Biochemist: The target is a dinitrogenase iron-molybdenum cofactor biosynthesis domain-containing protein from Methanobrevibacter.

Target sequence: MKIAVSSSNGKDVDLHFGKSKTLYIYDFNGETTEFLEKREVEIDEDRRHQGVKIVKLLSDVDVVICVQIGFKSKMRLDKKGIKVYQDEGPINEVLERYVNHYKFMNKPLNI

Starting antibody Fv: VH: EVQLVQSGAEVKKPGASVKVSCKASGYRFTHSSLHWVRQAPGQGLEWIGGIFPFYGLAKYRQKFQGRVTMTADTSTSTVYMELSSLRSEDTAVYYCARTDLGGLNRSSSDDLDVWGQGTLVTVSS VL: DVQVTQSPSSLSASVGDRVTITCRSSQSLKRFSGGDGLSWYLHKPGKAPQLLIYEASKRASGVPDRFSGSGSGTDFTLTISSLQPEDFATYYCMQYLYFPFTFGQGTKVEIK

Backbone model:
């Protein structure tokens, strides 16, 4: 699955979703993560509909982690089946918290 | 050194509640899960539930659902288990134990690799 | 819930004996990656349980090499190659692939 983090510098999760000029995409295979790519978004802070642009660029993403997210953007992501978590700090620590949360909560049911 | 230190023995009457603490040291508290296991006299080990401390999310065995609450205080690296509506059959030694969730670069093991010393809870009329 | 059944419930043995304990799961414990979701514990009265084996076959840190685990899927074995005086205890297997975690009923190993 793919995890996007809202980061200005590729080192820290530090951006509000609506201000996500850059996002860093990671692959998560259920055990470990691997960096895939940086995505850049041209946003104008004075214009409406900036969250729509960001959501469109995340159509292949399963999880978004950002410092904060507004109600409208959260609903747009929910409609696309994209889960959102609020967290901040060094990307490796944020990813580790999410991965450990995932491993704890998502034990397989009977096969 | 990884350690789990539990609160002391408790004596309770039926219908009361008990809250047992488990203080962790020597590892990253928010990157492991903590679990509670009990042993009643003459019985085997029984898993009660577990918690991932960072998000405070818990999973409980169904027979305890509604009577057990697990919480975490990340500032003190402590997990609590509260068991309410106590019955005589809840008399047991209660253990906390941890798993290593593996982080970013390892598979999670989910085995209970470090255990607390145990807390005797006695429920008598 | 996944049921885990141990055999035997108890055994008597002498120091130096080879001891074998089996554990059967009602469902496969194979994982997508990593070893099977089964562990073995040693438990003595008045002490905390001690992890011996995880992922069916991996020895925990500090566990003597006389302890070994084997098996996969639904059938697992703990072997003590040469029983020592400190090995008289109750042994439990536990599955941890599914919630709730479930223990076997235990195997008491007694001195003959």
């Amino acid at each position: 699955m793919k995890i996007a983090v809202s980061s200005s510098n590729g080192k820290d999760v530090d951006l509000h979703f609506g201000k996500s000029k850059t996002l860093y995409i990671y692959d998560f295979n259920g055990e470990t993560t691997e960096f895939l790519e940086k995505r850049e978004v041209e946003i104008d802070e004075d214009r409406r509909h900036q969250g729509v642009k960001i959501v469109k660029l995340l159509s292949d993403v399963d999880v978004v982690i950002c410092v904060q997210i507004g109600f409208k953007s959260k609903m747009r992501l929910d409609k696309k089946g994209i889960k959102v978590y609020q967290d901040e700090g060094p990307i490796n620590e944020v990813l580790e918290r999410y991965v450990n949360h995932y491993k704890f909560m998502n034990k397989p049911l009977n096969i | 050194e990884v350690q789990l230190v539990q609160s002391g023995a408790e004596v309770k009457k039926p219908g009361a509640s008990v809250k047992v603490s488990c203080k962790a040291s020597g590892y990253r508290f928010t990157h492991s899960s903590l679990h509670w296991v009990r042993q009643a006299p003459g019985q085997g080990l029984e898993w009660i539930g577990g918690i991932f401390p960072f998000y405070g999310l818990a999973k409980y065995r169904q027979k305890f659902q509604g009577r057990v609450t697990m919480t975490a205080d990340t500032s003190t690296s402590t997990v609590y288990m509260e068991l309410s509506s106590l019955r005589s059959e809840d008399t047991a030694v209660y253990y906390c134990a941890r798993t290593d969730l593996g982080g970013l670069n390892r598979s999670s093991s989910d085995d209970l690799d470090v255990w607390g010393q145990g807390t005797l809870v006695t429920v008598s009329s | 819930d996944v049921q885990v059944t141990q055999s035997p419930s108890s055994l008597s043995a002498s120091v130096g004996d080879r001891v074998t304990i089996t554990c059967r799961s009602s469902q496969s414990l194979k994982r997508f990656s990593g070893g099977d979701g089964l562990s073995w514990y040693l438990h003595k009265p008045g002490k905390a349980p001690q992890l011996l084996i995880y992922e069916a076959s991996k020895r925990a840190s500090g566990v003597p090499d006389r302890f070994s685990g084997s098996g996969s899927g639904t059938d697992f074995t703990l072997t003590i190659s040469s029983l020592q005086p400190e090995d008289f205890a109750t042994y439990y297997c536990m599955q941890y692939l599914y919630f709730p975690f479930t223990f076997g009923q235990g195997t008491k190993v007694e001195i003959k």

Structural biologist: Every structure and outcome here is predicted, and none comes from a measurement.

Biochemist: Numbering sequentially along each chain, what does VH G103→Y in CDR-H3 do?

Structural biologist: Predicted binding is about the same, so the start remains the working design. The glycine backbone hydrogen-bonds to target N100 and K103, whereas tyrosine lies against target E96 and bonds to it through its backbone. Neighboring bonds to target K103 and E31 disappear and one forms to target K107, so gains and losses may cancel.

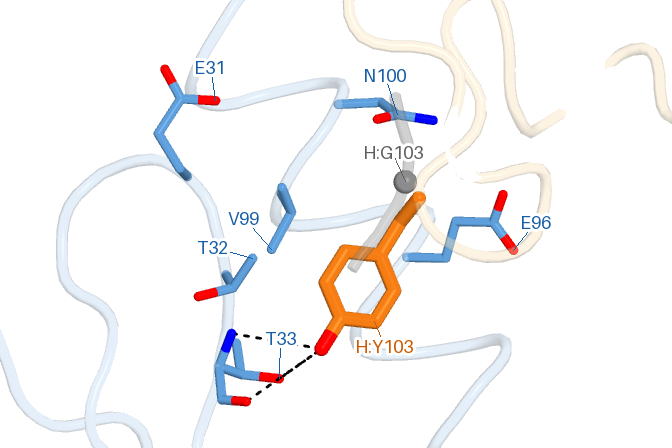
VH G103→Y near target E96, V99 and N100, with the old residue gray, the new one orange and target residues blue. Throughout, dashed lines are the polar contacts of just the one model drawn; a bond that most other predictions lack is treated as absent in the text.

Biochemist: What about VH F52→M and L104→F with VL F99→Y?

Structural biologist: That candidate ranks about level and is not kept. Methionine holds target N100 and F104 but loses H101. The new VH phenylalanine covers much the same patch as leucine, exchanging target N92 for T32. The VL tyrosine stays against target K107 and replaces packing on target F104 with a hydrogen bond to its backbone.

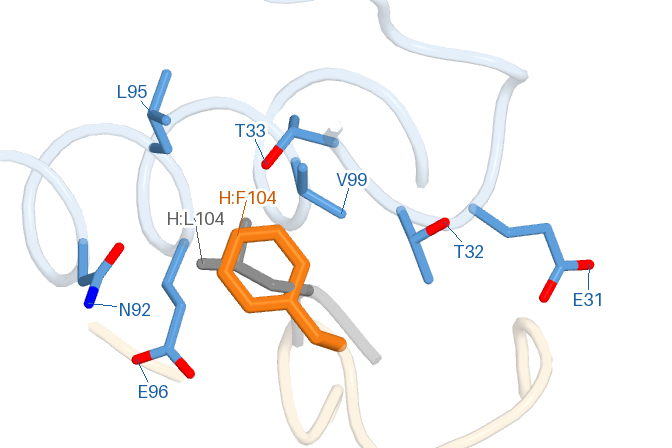
VH L104→F with target T32, T33, L95, E96 and V99.

Biochemist: And VH G50→Y in CDR-H2?

Structural biologist: It is strongly disfavored by the calculation. Glycine only grazes target F104, and there may be no room for a ring, but the candidate has no reliable pose to confirm that.

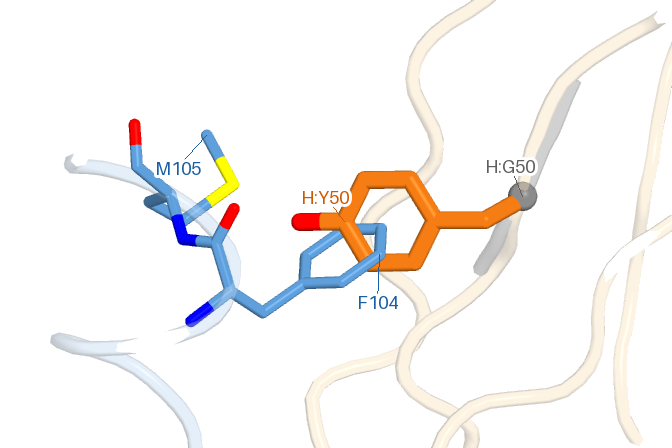
VH G50→Y laid onto the working design's pose, beside target F104 and M105.

Biochemist: How does VH F54→L fare in the same loop?

Structural biologist: Predicted affinity decreases. Phenylalanine rests against target D87 and R97, and a flat ring may suit the arginine's planar end better than branched leucine does. Where the leucine would sit is uncertain.

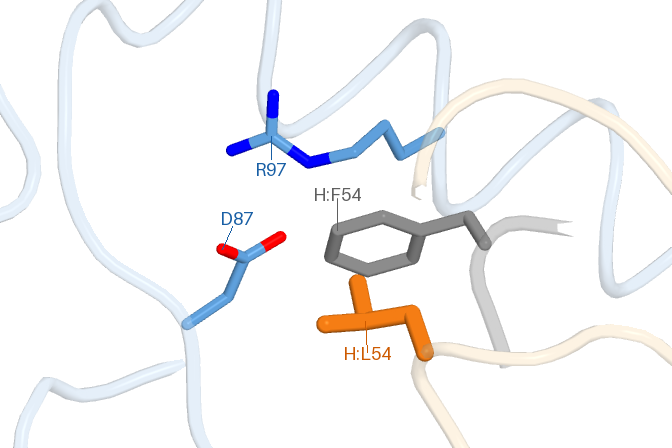
VH F54→L with target D87 and R97.

Biochemist: What if VH G102→S and G103→H go in together?

Structural biologist: The pair comes out behind in the prediction, with no trustworthy pose. VH G102 lightly contacts target N100 and K103, while the VH G103 backbone bonds to both. Glycine may allow a turn that other residues strain, though neither mutation can be blamed individually.

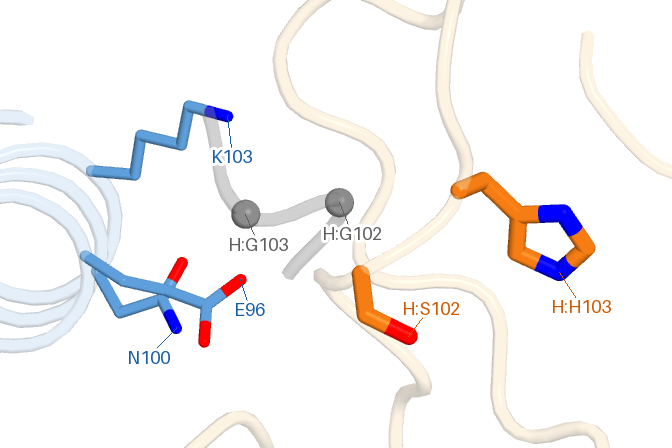
VH G102→S and G103→H overlaid on the working design's pose, near target E96, N100 and K103.

Biochemist: What does VH F52→M do by itself?

Structural biologist: The rank hardly moves, and phenylalanine stays. Methionine again keeps target N100 and F104 while giving up H101. Elsewhere, VH R28 and H31 gain polar contacts with target E93, while VH S107 loses its bond to target E31 and VL Y98 leaves target P108. A flexible hydrophobic side chain seems an adequate substitute here.

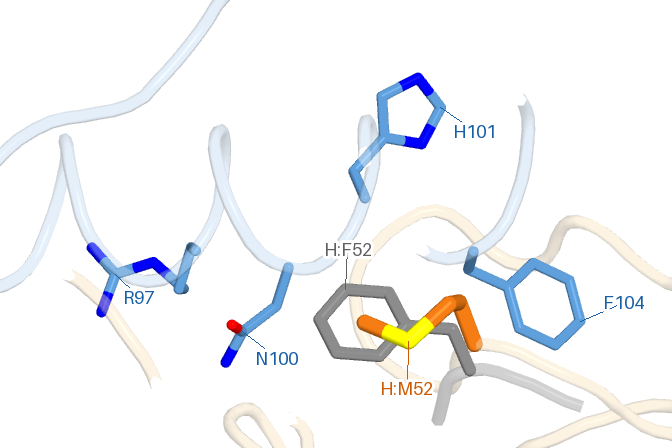
VH F52→M among target R97, N100, H101 and F104.

Biochemist: And VH H31→E in CDR-H1?

Structural biologist: Predicted binding is much stronger, and this becomes the working design. Histidine hydrogen-bonds to target E96, lies against E96 and R97, and bonds through its backbone to target N100. Glutamate merely brushes that asparagine. VH T30 now bonds to and packs against target E96, VH F52 reaches target R97, and VH F54 loses target D87. These shifts do not readily explain so large a gain.

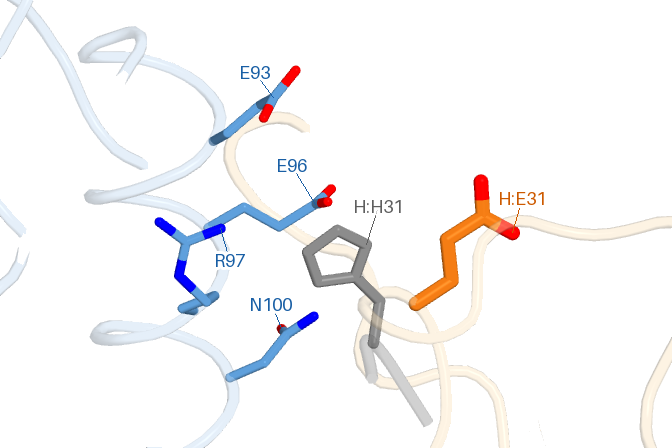
VH H31→E with target E93, E96, R97 and N100.

Biochemist: On that background, what comes of VH G102→F?

Structural biologist: It ranks far lower, and the binding geometry is unresolved. Glycine sits at the edge of contact with target N100 and K103, so a bulky ring could crowd them or distort the loop.

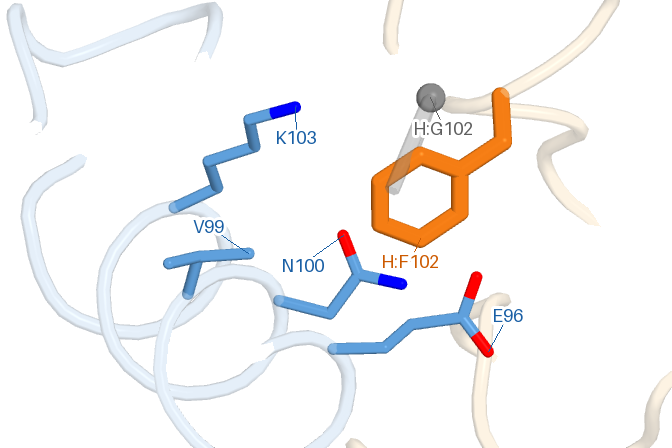
VH G102→F placed on the working design's pose, near target V99, N100 and K103.

Biochemist: How about VH S108→D and D110→L with VL Y96→N?

Structural biologist: Predicted affinity decreases sharply, and no dependable pose emerges. In the working design, the VH S108 backbone bonds to target E31, and VH D110 forms a salt bridge with target K107, which VL Y96 just touches. Leucine cannot make that bridge, and the new aspartate might repel target E31.

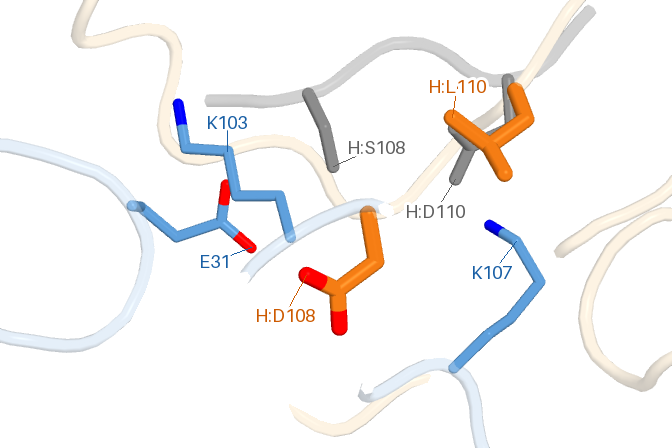
VH S108→D and D110→L laid onto the working design's pose, with target E31, K103 and K107.

Biochemist: And VH L104→Y, S108→R and D110→S?

Structural biologist: This candidate comes out far behind in the prediction. VH L104 nestles among target T33, N92, L95, E96 and V99, pairing its backbone with that of T33. Tyrosine may fit poorly, arginine may disturb the loop beside target E31, and serine lacks the charge to pair with target K107. The new contacts are too uncertain to separate these possibilities.

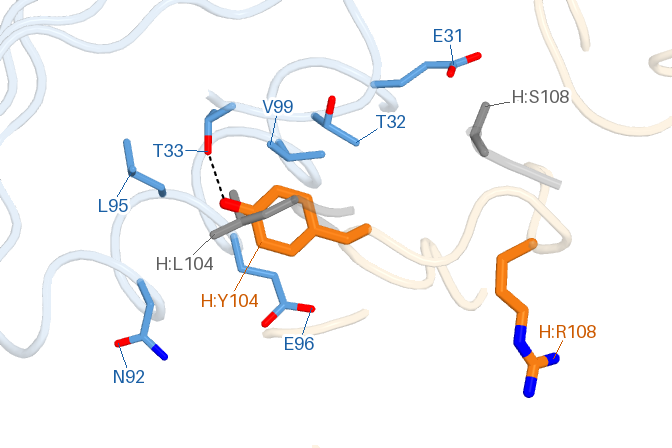
VH L104→Y and S108→R with target E31, T33, L95 and V99.

Biochemist: What happens with VH R28→E, G103→F and S107→T?

Structural biologist: Predicted binding is much weaker, without a credible pose. VH R28 forms a salt bridge with target E96, so reversing its charge could bring repulsion. The other mutations may also upset the VH G103 backbone bonds to target N100 and K103, or the fit of VH S107 against target E31.

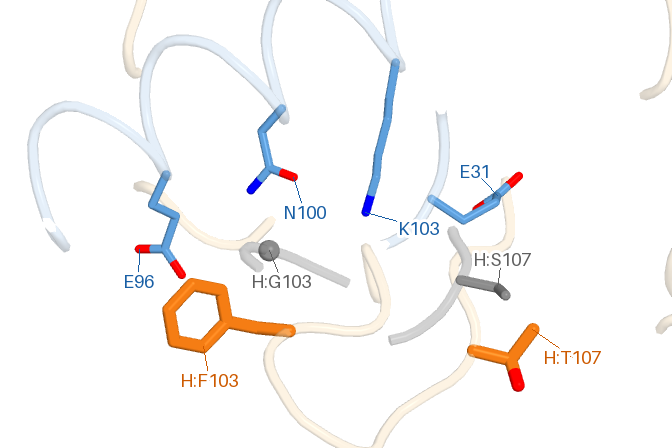
VH G103→F and S107→T overlaid on the working design's pose, near target E31, N100 and K103.

Biochemist: What about VH E31→H with VL F32→K and S33→R?

Structural biologist: The combination ranks higher and becomes the working design. Neither old CDR-L1 residue has a steady target contact. Now lysine bonds to the backbone of target N110 and lies against I111, while arginine bonds to the backbones of target N29 and I111 and forms a salt bridge with target E31. The restored VH histidine bonds to target E96 again. Long, positive side chains plausibly suit this acidic loop and the nearby chain end. Since glutamate was preferred at VH 31 alone, the VL pair probably supplies the gain, but it is not tested separately.

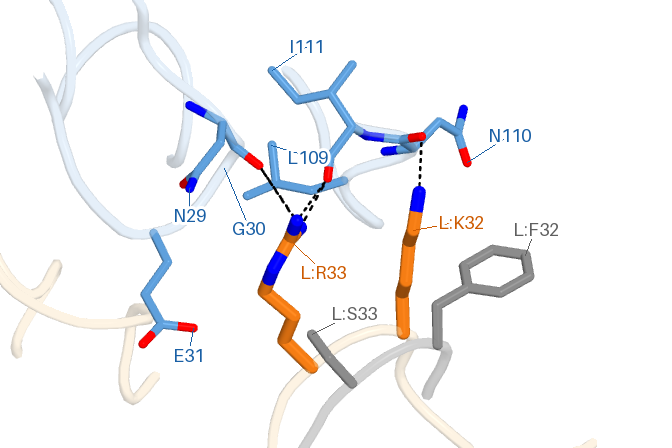
VL F32→K and S33→R with target N29, E31, N110 and I111.

Biochemist: From there, how do VH I51→S and VL F99→V fare?

Structural biologist: They are heavily disfavored by the calculation, and their placement is unclear. VL F99 lies against target F104 and K107, a span valine may be too short to cover. VH I51 scarcely meets target F104, but could support CDR-H2 from within.

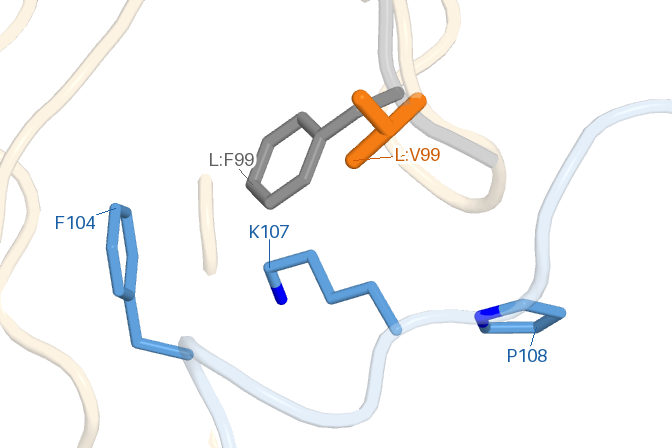
VL F99→V with target F104, K107 and P108.

Biochemist: And VH F52→N, L104→I and D110→I?

Structural biologist: That candidate ranks much lower. Asparagine retains target H101 and F104 but loses R97 and N100. Isoleucine at VH 104 keeps only target E96 and V99, and the backbone bond to target T33 goes. VH 110 loses its salt bridge to target K107, although VH D111 takes over that pairing. Reduced packing along the target helix is a plausible cause.

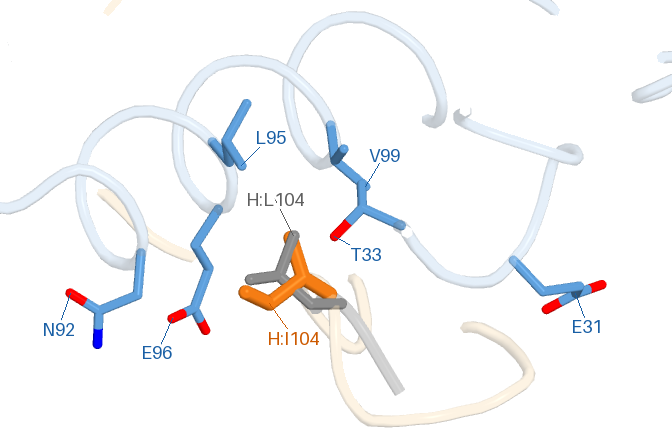
VH L104→I among target T33, N92, L95, E96 and V99.

Biochemist: What do VH F52→L, L104→P and R106→S give?

Structural biologist: A large decrease in predicted affinity, with no settled pose. Leucine removes the ring lying against target R97, N100, H101 and F104. Proline restricts the backbone and lacks an amide hydrogen, which could disrupt pairing with target T33. VH R106 bonds to target E31 and K103 through its backbone, so serine's effect is harder to infer.

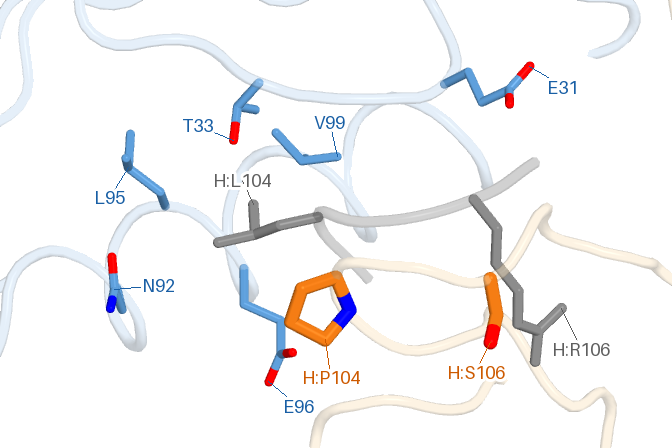
VH L104→P and R106→S placed on the working design's pose, with target E31, T33, L95 and V99.

Biochemist: How about VH L57→S and A58→T in CDR-H2?

Structural biologist: They come out ahead in the prediction, and both enter the working design. Leucine only skims target F104 and M105, whereas serine hydrogen-bonds to target H101 and sits against M105. Neither residue at VH 58 makes steady target contact. Elsewhere, VH H35 meets target F104, VH H31 switches its hydrogen bond from target E96 to E93, and VH Y55 loses packing on target D87 and R97. A small polar residue may fit better beside target H101, though threonine could contribute indirectly.

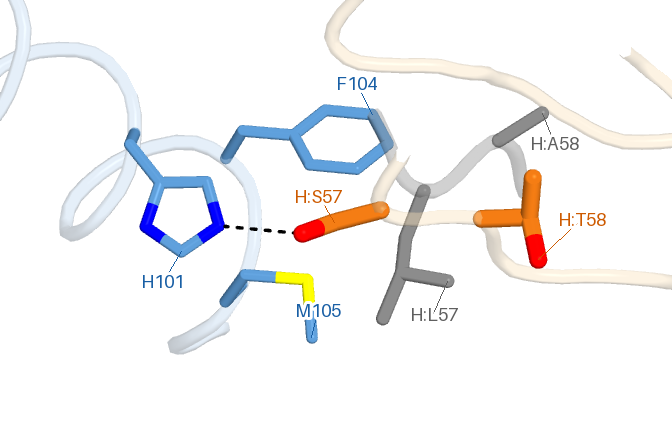
VH L57→S and A58→T with target H101, F104 and M105.

Biochemist: And VH G102→Y with VL F99→Q?

Structural biologist: Predicted binding is weaker. Tyrosine gains packing against target N100, but the backbone bonds from VH L101 to target K103 and from VH G103 to target N100 disappear. Glutamine hardly reaches target F104 and loses K107. Either the altered loop or the missing VL ring could be responsible.

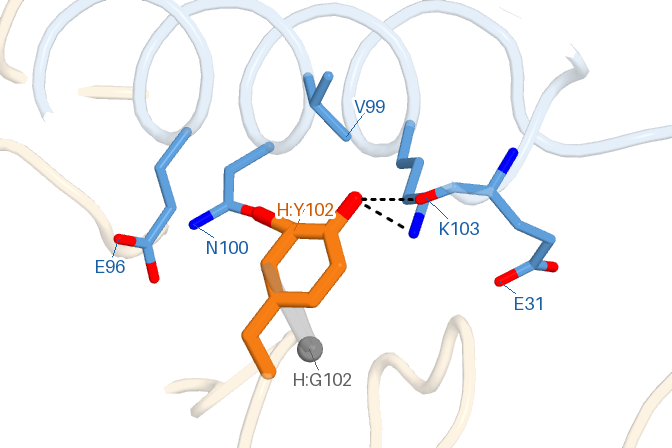
VH G102→Y near target E96, V99, N100 and K103.

Biochemist: Which design ranks highest overall?

Structural biologist: The one carrying VH L57→S and A58→T with VL F32→K and S33→R, with VH 31 back at its original histidine. Its predicted binding is much stronger than the start's, and its interface is modelled with confidence.

Final sequence: VH: EVQLVQSGAEVKKPGASVKVSCKASGYRFTHSSLHWVRQAPGQGLEWIGGIFPFYGSTKYRQKFQGRVTMTADTSTSTVYMELSSLRSEDTAVYYCARTDLGGLNRSSSDDLDVWGQGTLVTVSS VL: DVQVTQSPSSLSASVGDRVTITCRSSQSLKRKRGGDGLSWYLHKPGKAPQLLIYEASKRASGVPDRFSGSGSGTDFTLTISSLQPEDFATYYCMQYLYFPFTFGQGTKVEIK

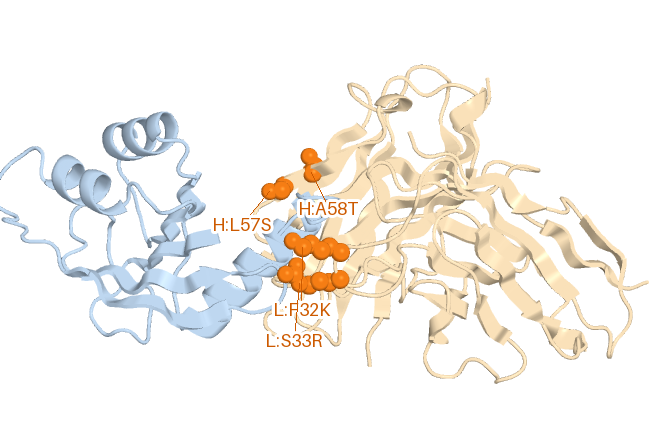
The whole final complex, with the target pale blue, the binder pale orange and side chains that differ from the start as orange spheres.

Biochemist: So what does this target want from a binder?

Structural biologist: The predictions favor hydrophobic packing along the target helix from N92 to M105 and the residues beside it. That means a ring at VH 54, phenylalanine or methionine at VH 52, leucine or perhaps phenylalanine at VH 104, and an aromatic residue at VL 99 against target F104 and K107.

Around that core, they favor complementary polar groups: VH R28 by target E93 and E96, VH D110 by target K107, long positive side chains at VL 32 and 33 by target E31 and the C-terminus, and serine at VH 57, accompanied by VH T58, by target H101. At VH 31, glutamate is strongly favored as a single mutation, although the highest-ranked design has histidine.

The calculation argues against bulk at VH G50 and G102, while tyrosine at VH 103 is tolerated without gain. Candidates that shrink the aromatic contacts to leucine, valine or a polar residue, or remove the charge at VH 28 or 110, also rank lower. Most of those carry several mutations, so the lesson for any one position is tentative.